# Minibinder variants against a HIRAN domain-containing protein

The target is a HIRAN domain-containing protein from Bacteroidota.

Target sequence: MNRTDFLKSIGLGAGGLILPAKGLISTKSVKIYDNYIRGLMHYDFNEIEDNIQAGDEVHLVREPTNIYDSFAIQVNRGDKRLGYIAAYENIVLANMMDAGVGLSAYISHKDLKRPAQEWLAIEVFAELVIPSQQLVDSVLAQHRADDVPDVYRLGEV

Starting binder sequence: NEEIEKLYKKETKVLKKILKEMKKNKKKGYSTKKERKKLIKLAKEFVKYHKLIIKALKEAAKQ

In silico complex, binder last:
Amino acid sequence: MNRTDFLKSIGLGAGGLILPAKGLISTKSVKIYDNYIRGLMHYDFNEIEDNIQAGDEVHLVREPTNIYDSFAIQVNRGDKRLGYIAAYENIVLANMMDAGVGLSAYISHKDLKRPAQEWLAIEVFAELVIPSQQLVDSVLAQHRADDVPDVYRLGEV
Amino acid sequence: NEEIEKLYKKETKVLKKILKEMKKNKKKGYSTKKERKKLIKLAKEFVKYHKLIIKALKEAAKQ
């Protein structure tokens, strides 16, 4: 069984929901990134600009062979290239993807009246395994009492 | 399983640090070489715990 087959068997496939096993495992979708798509005017956006809107899913594709940036991540809609994740922000996402963490991405904003750098924005979510509901509840309770970091929400997208 | 819960707590702490740093860099609109090195270190630490969690889940599934 390869890594992909194992992850599918416990529900950790790319972008998929995890089915609980023995009541110990659940998933949480955590927003880890939002920004504009870079290079939008240089790729295929003009071919699909009337058919892409807020809420649409886009696909992140690693491009480790990119000679300018080995952390490069394409942003695609179907077989069309929209652009890339900003190079100053791509390192964390690239490492997560290379490790098999499921990422999902959605168009969050479209405004063609802005400069091209601000035509489309995306939000990216990581699908994280949460070992038990009891542990999640304990972390959330502590978080509310003396919290510095943001609160995790079980199962919300 | 206590081992998986400990790994999850460690992974969560690293993720919170990552999100704080990324939010700061987004507000500025750039990141320095030092900040990129910090993010690489944090990302590798997150990946370490993520892989350990997957390994522990794989072992539990064999039982």

All structures and binding changes described here are computed predictions rather than measurements.

## 1. Leucine 15 to asparagine

Changing leucine 15 to asparagine in the starting design, which serves as the first baseline, is predicted to be deleterious. Leu15 lies in the binder's first helix and only grazes the target's Val30, Met96 and Leu128. With asparagine, the model cannot place the binder reliably. A polar amide is probably a poor match for these nonpolar neighbours, even where contact is light.

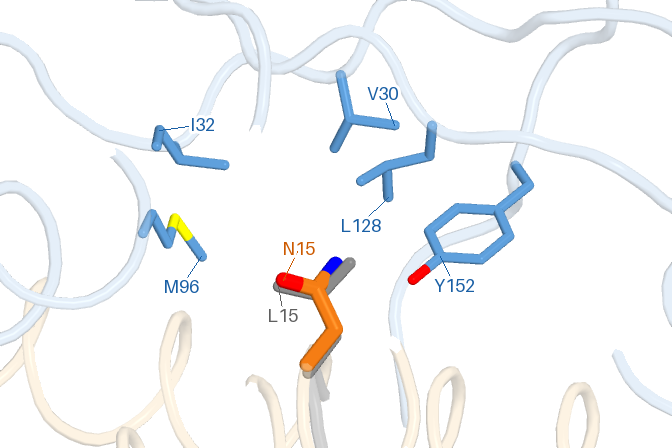
Leucine 15 to asparagine, overlaid on the baseline pose near target Val30, Met96 and Leu128, with the old side chain gray, the new one orange and target residues blue. Here and below, any dashes link polar atoms that lie close in one sampled model; only those that persist from model to model count as bonds in the text.

## 2. Histidine 50 to serine

The edit of histidine 50 to serine is predicted to be deleterious. From the binder's second helix, His50 rests against Val101 in a target loop, whereas the serine variant has no dependable binding pose. Serine is likely too small to supply the packing surface that a ring offers here.

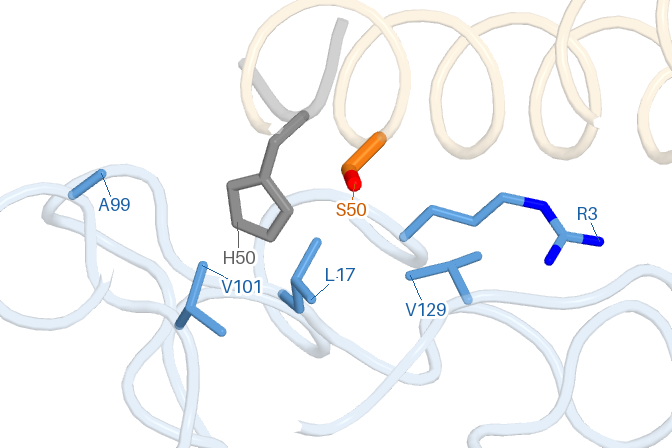
Histidine 50 to serine, with target Ala99, Val101 and Val129.

## 3. Valine 47 to tryptophan

Replacing valine 47 with tryptophan is predicted to be deleterious. Val47, in the binder's second helix, sits against Ala99 of a target helix, and the variant's position on the target is uncertain. Both partners in the original contact are small, so the helices may approach too closely to admit an indole ring.

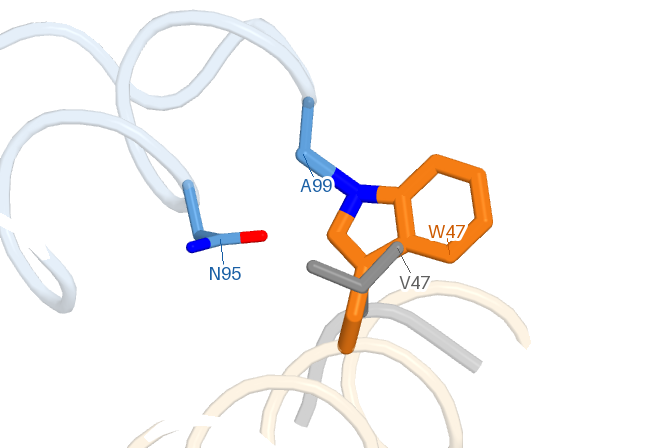
Valine 47 to tryptophan, with target Asn95 and Ala99.

## 4. Methionine 22 to asparagine

A deleterious effect is predicted for methionine 22 to asparagine. Met22 reaches from the binder's first helix to the target's Val92, and no well-defined complex emerges once it is replaced. Asparagine is shorter and more polar, which plausibly makes it a poor cover for a hydrophobic valine.

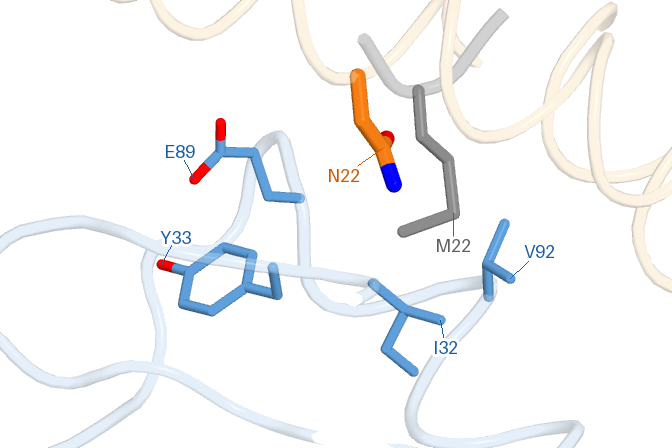
Methionine 22 to asparagine, with target Ile32, Tyr33, Glu89 and Val92.

## 5. Arginine 36 to proline

Changing arginine 36 to proline is predicted to be deleterious. Arg36 belongs to the binder's second helix and lies against the target's Ile91; the proline variant cannot be docked with confidence. Proline gives up the long, charged side chain and also lacks the backbone NH used in helical hydrogen bonding. Either change could contribute.

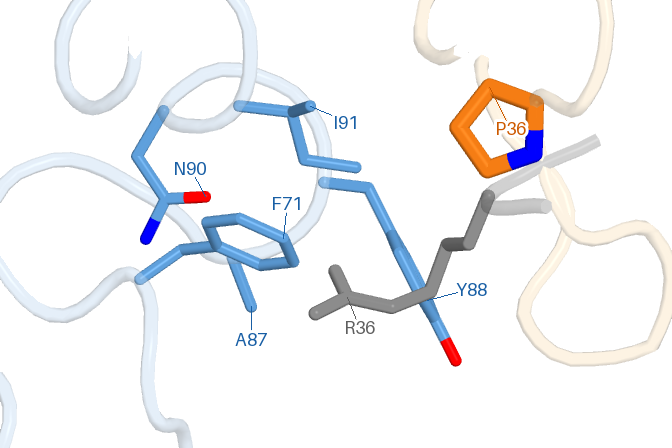
Arginine 36 to proline, with target Ala87, Tyr88 and Ile91.

## 6. Arginine 36 to methionine

The edit of arginine 36 to methionine is predicted to be deleterious, again without a reliable pose. Methionine suits a helix and could in principle cover the target's Ile91, so that contact does not explain the result. Taken with the proline variant, it suggests that arginine's charge or hydrogen-bonding tip matters in addition to its nonpolar stem.

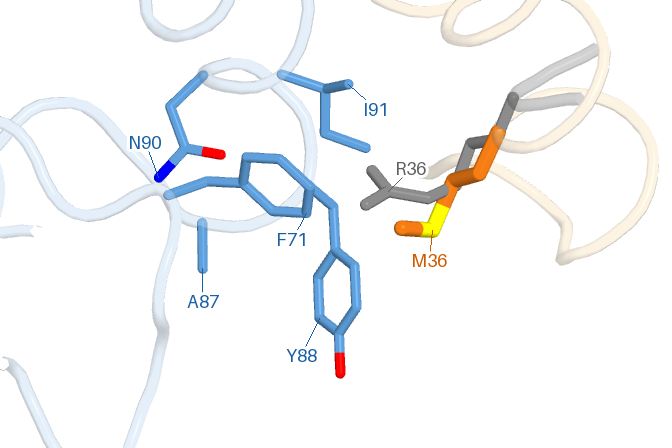
Arginine 36 to methionine, with target Phe71, Ala87, Tyr88 and Ile91.

## 7. Alanine 43 to arginine

Alanine 43 to arginine is predicted to be deleterious. The methyl group of Ala43, in the binder's second helix, nestles against the target's Val92 and Asn95. Arginine leaves the binding arrangement unresolved, probably because a long, charged side chain finds little room where the two helices meet.

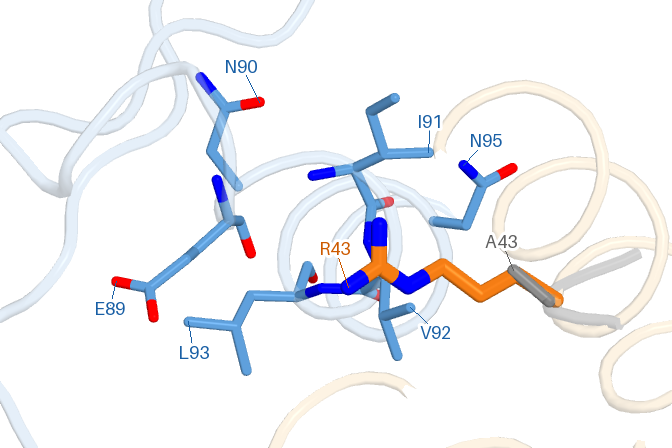
Alanine 43 to arginine, overlaid on the baseline pose near target Ile91, Val92 and Asn95.

## 8. Methionine 22 to proline

Replacing methionine 22 with proline is predicted to be deleterious, and the model settles on no convincing complex. Like asparagine, proline lacks the reach with which Met22 meets the target's Val92, and it may also distort the binder's first helix. Both variants are consistent with a need for a long nonpolar side chain.

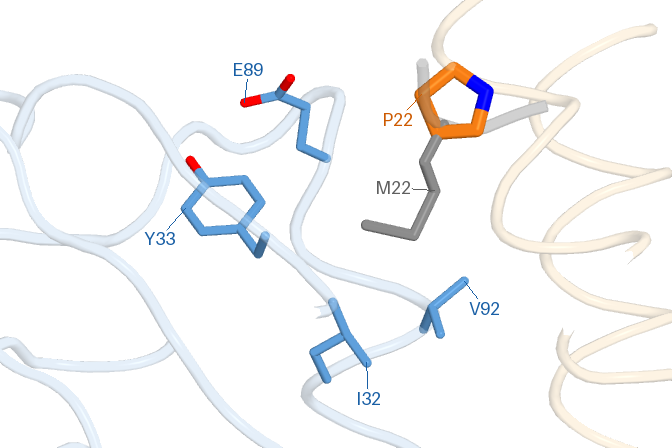
Methionine 22 to proline, overlaid on the baseline pose near target Ile32, Glu89 and Val92.

## 9. Valine 47 to tyrosine

For valine 47 to tyrosine, the predicted effect is deleterious. The baseline's contact between Val47 and the target's Ala99 gives way to an uncertain pose, as it does with tryptophan. Since both aromatic replacements behave alike, excess bulk is the simplest explanation.

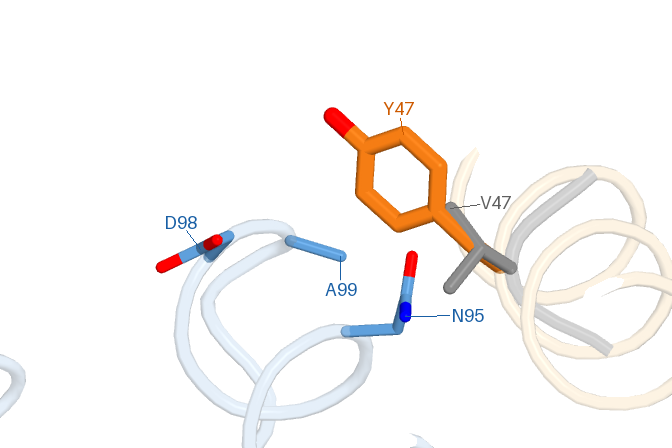
Valine 47 to tyrosine, with target Asn95, Asp98 and Ala99.

## 10. Histidine 50 to tyrosine

Changing histidine 50 to tyrosine is predicted to be strongly beneficial. The binder's Tyr50 keeps the histidine's contact with the target's Val101, while the binder as a whole shifts its pose. The larger ring may fill this site better, which would also fit the loss seen with serine. The retained contact alone does not explain the size of the gain, and the repositioning may contribute. This variant becomes the baseline.

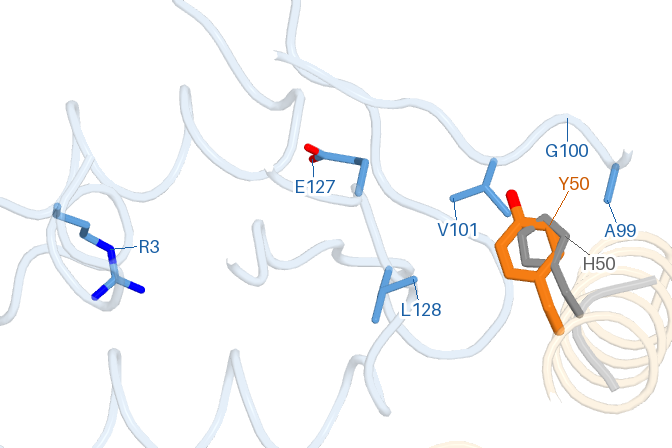
Histidine 50 to tyrosine, with target Ala99, Gly100, Val101 and Leu128.

## 11. Lysine 51 to glutamate

The edit of lysine 51 to glutamate is predicted to be neutral. Lys51, in the binder's second helix, touches the target's Ala99, whereas glutamate makes no persistent contact with the target. Neither this contact nor the positive charge appears essential. The baseline keeps its lysine.

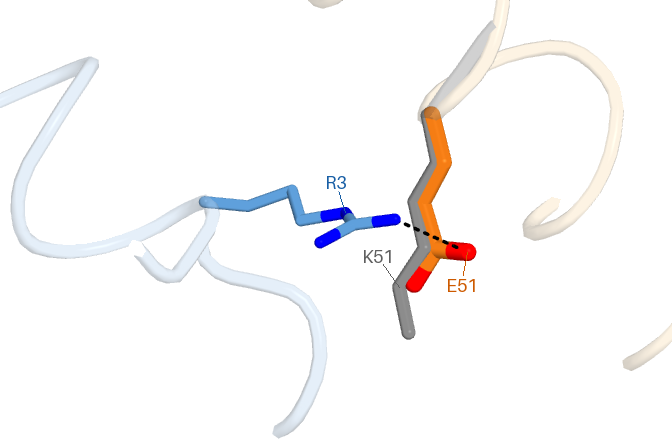
Lysine 51 to glutamate, with the baseline binder overlaid on the new pose near target Arg3.

## 12. Alanine 61 to isoleucine

Replacing alanine 61 with isoleucine is predicted to be beneficial. Near the end of the binder's second helix, Ala61 has no consistent partner on the target, but isoleucine reaches Leu12 in a target loop. The larger hydrophobic side chain probably buries nonpolar surface that alanine leaves exposed. Ile61 joins Tyr50 in the new baseline.

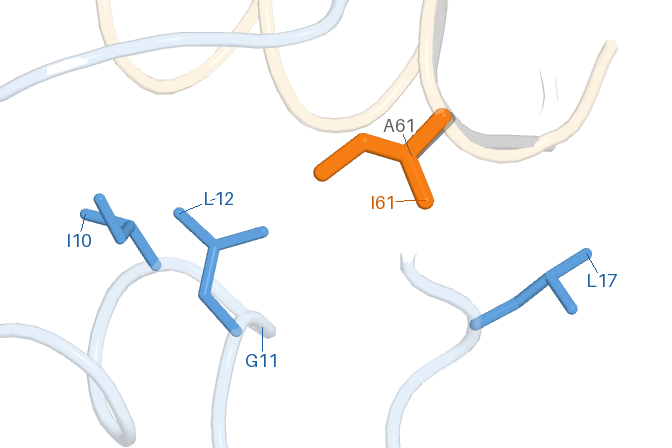
Alanine 61 to isoleucine, with the baseline binder overlaid on the new pose near target Ile10, Gly11, Leu12 and Leu17.

## 13. Isoleucine 61 to methionine

Isoleucine 61 to methionine is predicted to be neutral. The binder's side chain exchanges its contact with the target's Leu12 for contacts with Gly11 and Ile25. This suggests that the position benefits from a sizeable hydrophobic group without requiring one exact shape or partner. Isoleucine stays in the baseline.

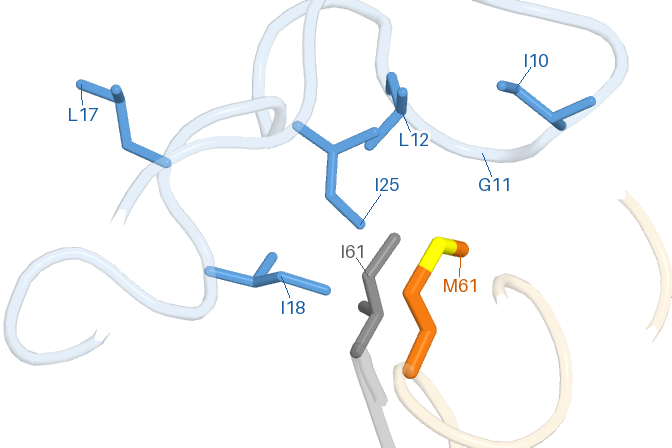
Isoleucine 61 to methionine, with target Gly11, Leu12 and Ile25.

## 14. Tyrosine 30 to phenylalanine

A neutral effect is predicted for tyrosine 30 to phenylalanine. In the loop joining the binder's helices, either ring only brushes the target's Tyr88, so the hydroxyl group seems to add little. Elsewhere, the binder's Lys51 picks up a contact with the target's Ala99 without a net benefit. The edit is not carried forward.

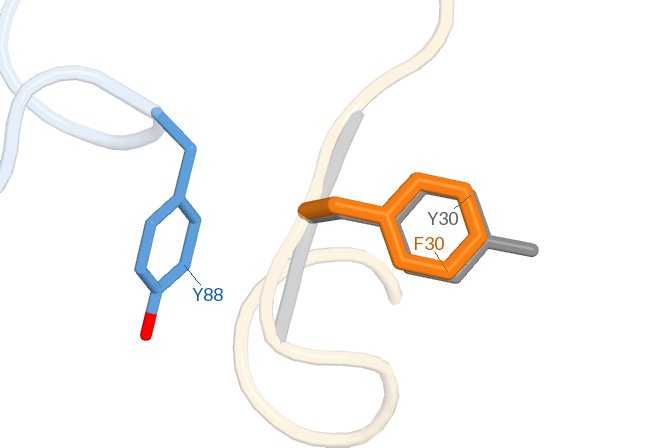
Tyrosine 30 to phenylalanine, with the baseline binder overlaid on the new pose near target Tyr88.

## 15. Glycine 29 to tryptophan

Changing glycine 29 to tryptophan is predicted to be deleterious. Gly29, in the binder's loop, makes slight contact with the target's Tyr88, and tryptophan finds no lasting partner despite its size. The binder's Ile40 gains a contact with the target's Phe71, but its Arg36 loses a hydrogen bond to the backbone of target Ala87. Glycine may permit a loop shape that helps position the neighbouring helix. The lost bond also fits the earlier inference that the tip of Arg36 is useful.

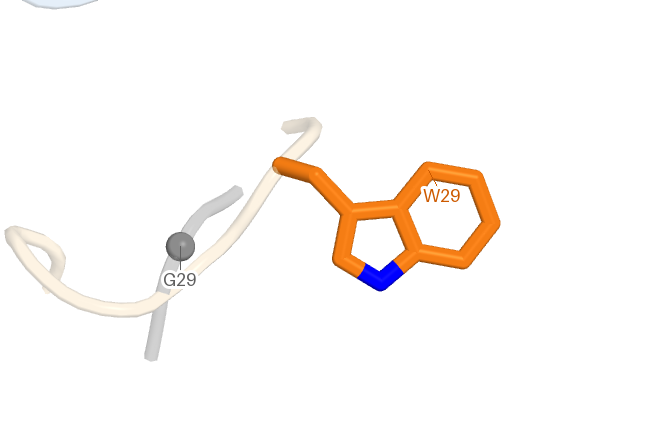
Glycine 29 to tryptophan, with the baseline binder overlaid on the new pose and no target residue close enough to be drawn.

## 16. Leucine 15 to asparagine

Made in the baseline carrying Tyr50 and Ile61, leucine 15 to asparagine is predicted to be strongly deleterious. The binder's Leu15 here lightly touches the target's Val30, Ile32, Met96 and Leu128, and asparagine again yields no trustworthy pose. The gains elsewhere do not make the edit tolerable. Leucine may shield this hydrophobic patch or support the binder's own fold more than its faint contacts imply.

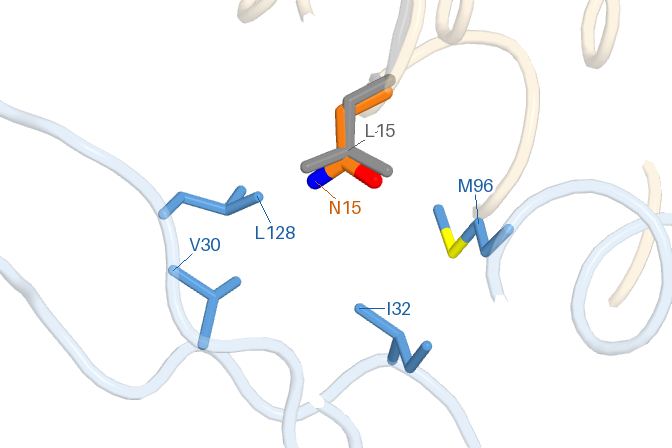
Leucine 15 to asparagine, overlaid on the baseline pose near target Val30, Ile32, Met96 and Leu128.

## 17. Tyrosine 8 to arginine

The edit of tyrosine 8 to arginine is predicted to be neutral. Tyr8, in the binder's first helix, lies across Ile130 and Pro131 of a target strand, and arginine retains only Ile130. Meanwhile, the binder's Tyr50 gains a contact with target Val129, and its Leu57 with target Pro131. These additions and arginine's nonpolar stem may offset the missing ring. The baseline retains Tyr8.

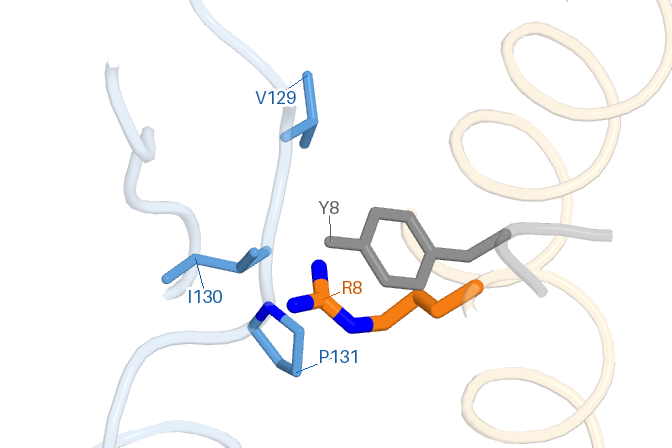
Tyrosine 8 to arginine, with target Val129, Ile130 and Pro131.

## 18. Phenylalanine 46 to serine

Replacing phenylalanine 46 with serine is predicted to be strongly deleterious. Phe46 projects from the binder's second helix onto the target's Met96, and with serine the model finds no credible placement. Exchanging a large aromatic ring for a small polar group probably opens a cavity in the hydrophobic centre of the interface, and may also loosen the binder itself.

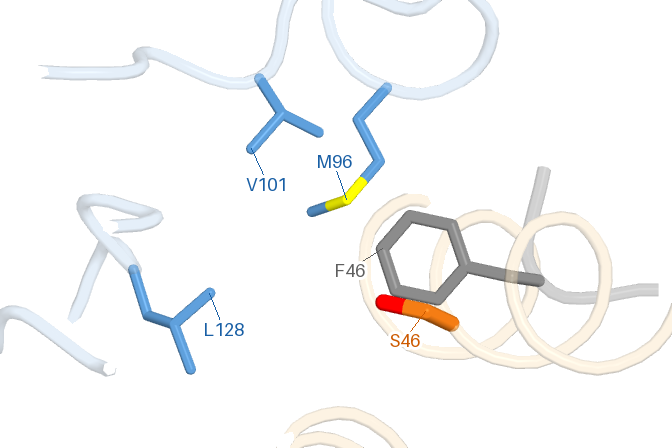
Phenylalanine 46 to serine, with target Met96, Val101 and Leu128.

## 19. Isoleucine 40 to asparagine

Isoleucine 40 to asparagine is predicted to be beneficial. Asn40, in the binder's second helix, preserves the isoleucine's contact with the target's Ile91 and adds a hydrogen bond to target Asn95. The binder's Leu39 also gains a contact with Ile91, and its Lys51 with target Ala99. Unlike the asparagines at positions 15 and 22, this amide has an identified polar partner, which likely offsets the cost of placing it at the interface. The edit is carried forward.

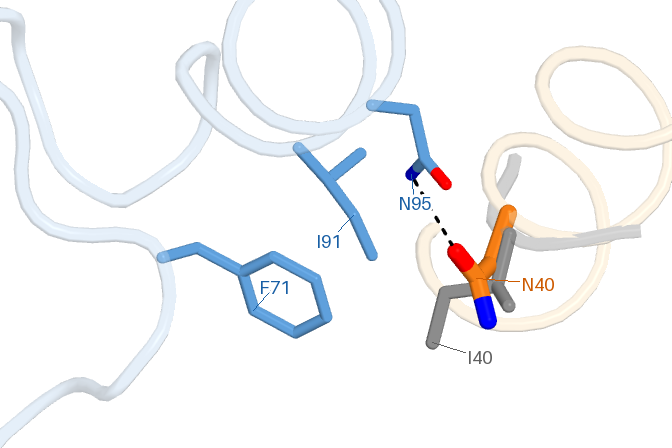
Isoleucine 40 to asparagine, with target Phe71, Ile91 and Asn95.

## The final design and what the target favors

The best design combines histidine 50 to tyrosine, alanine 61 to isoleucine and isoleucine 40 to asparagine. It is predicted to bind far better than the starting design, and its interface is modelled with confidence.

Final binder sequence: NEEIEKLYKKETKVLKKILKEMKKNKKKGYSTKKERKKLNKLAKEFVKYYKLIIKALKEAIKQ

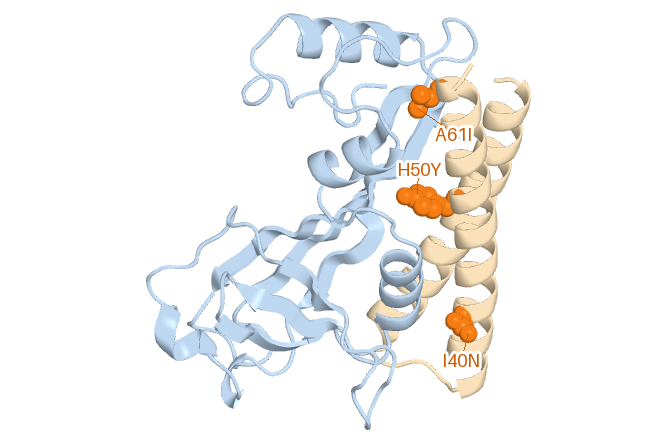
The final complex, with the target pale blue, the binder pale orange and the side chains that differ from the start shown as orange spheres.

The predictions favor a largely hydrophobic binder face over the target helix bearing Ile91, Val92, Met96 and Ala99, and over the adjacent strands. Binder positions 15, 22 and 46 are best kept as substantial nonpolar residues, with Met22 covering target Val92 and Phe46 covering target Met96 and Leu128. Binder positions 43 and 47 appear to need small side chains such as alanine and valine. The largest predicted gain comes from tyrosine at position 50, which in the final model touches target Phe6, Gly100, Val101 and Leu128 and forms a hydrogen bond to the Gly100 backbone. Isoleucine or methionine is favored at binder position 61, although Ile61 shows no steady target contact in the final model.

Polar groups are favored where the target offers a partner, as with binder Asn40 and target Asn95. The final model also pairs binder Lys26 with target Asp34, and binder Ser31 with the backbone of target Tyr88, though no variant tests either pair. Binder Arg36 and Gly29 are worth retaining despite lacking steady contacts in that model, while positions 8, 30 and 51 tolerate the replacements tried. The predictions disfavor small polar residues on the hydrophobic patch, bulky side chains at the close approach of the helices, proline at helical contact positions and tryptophan in place of the loop glycine.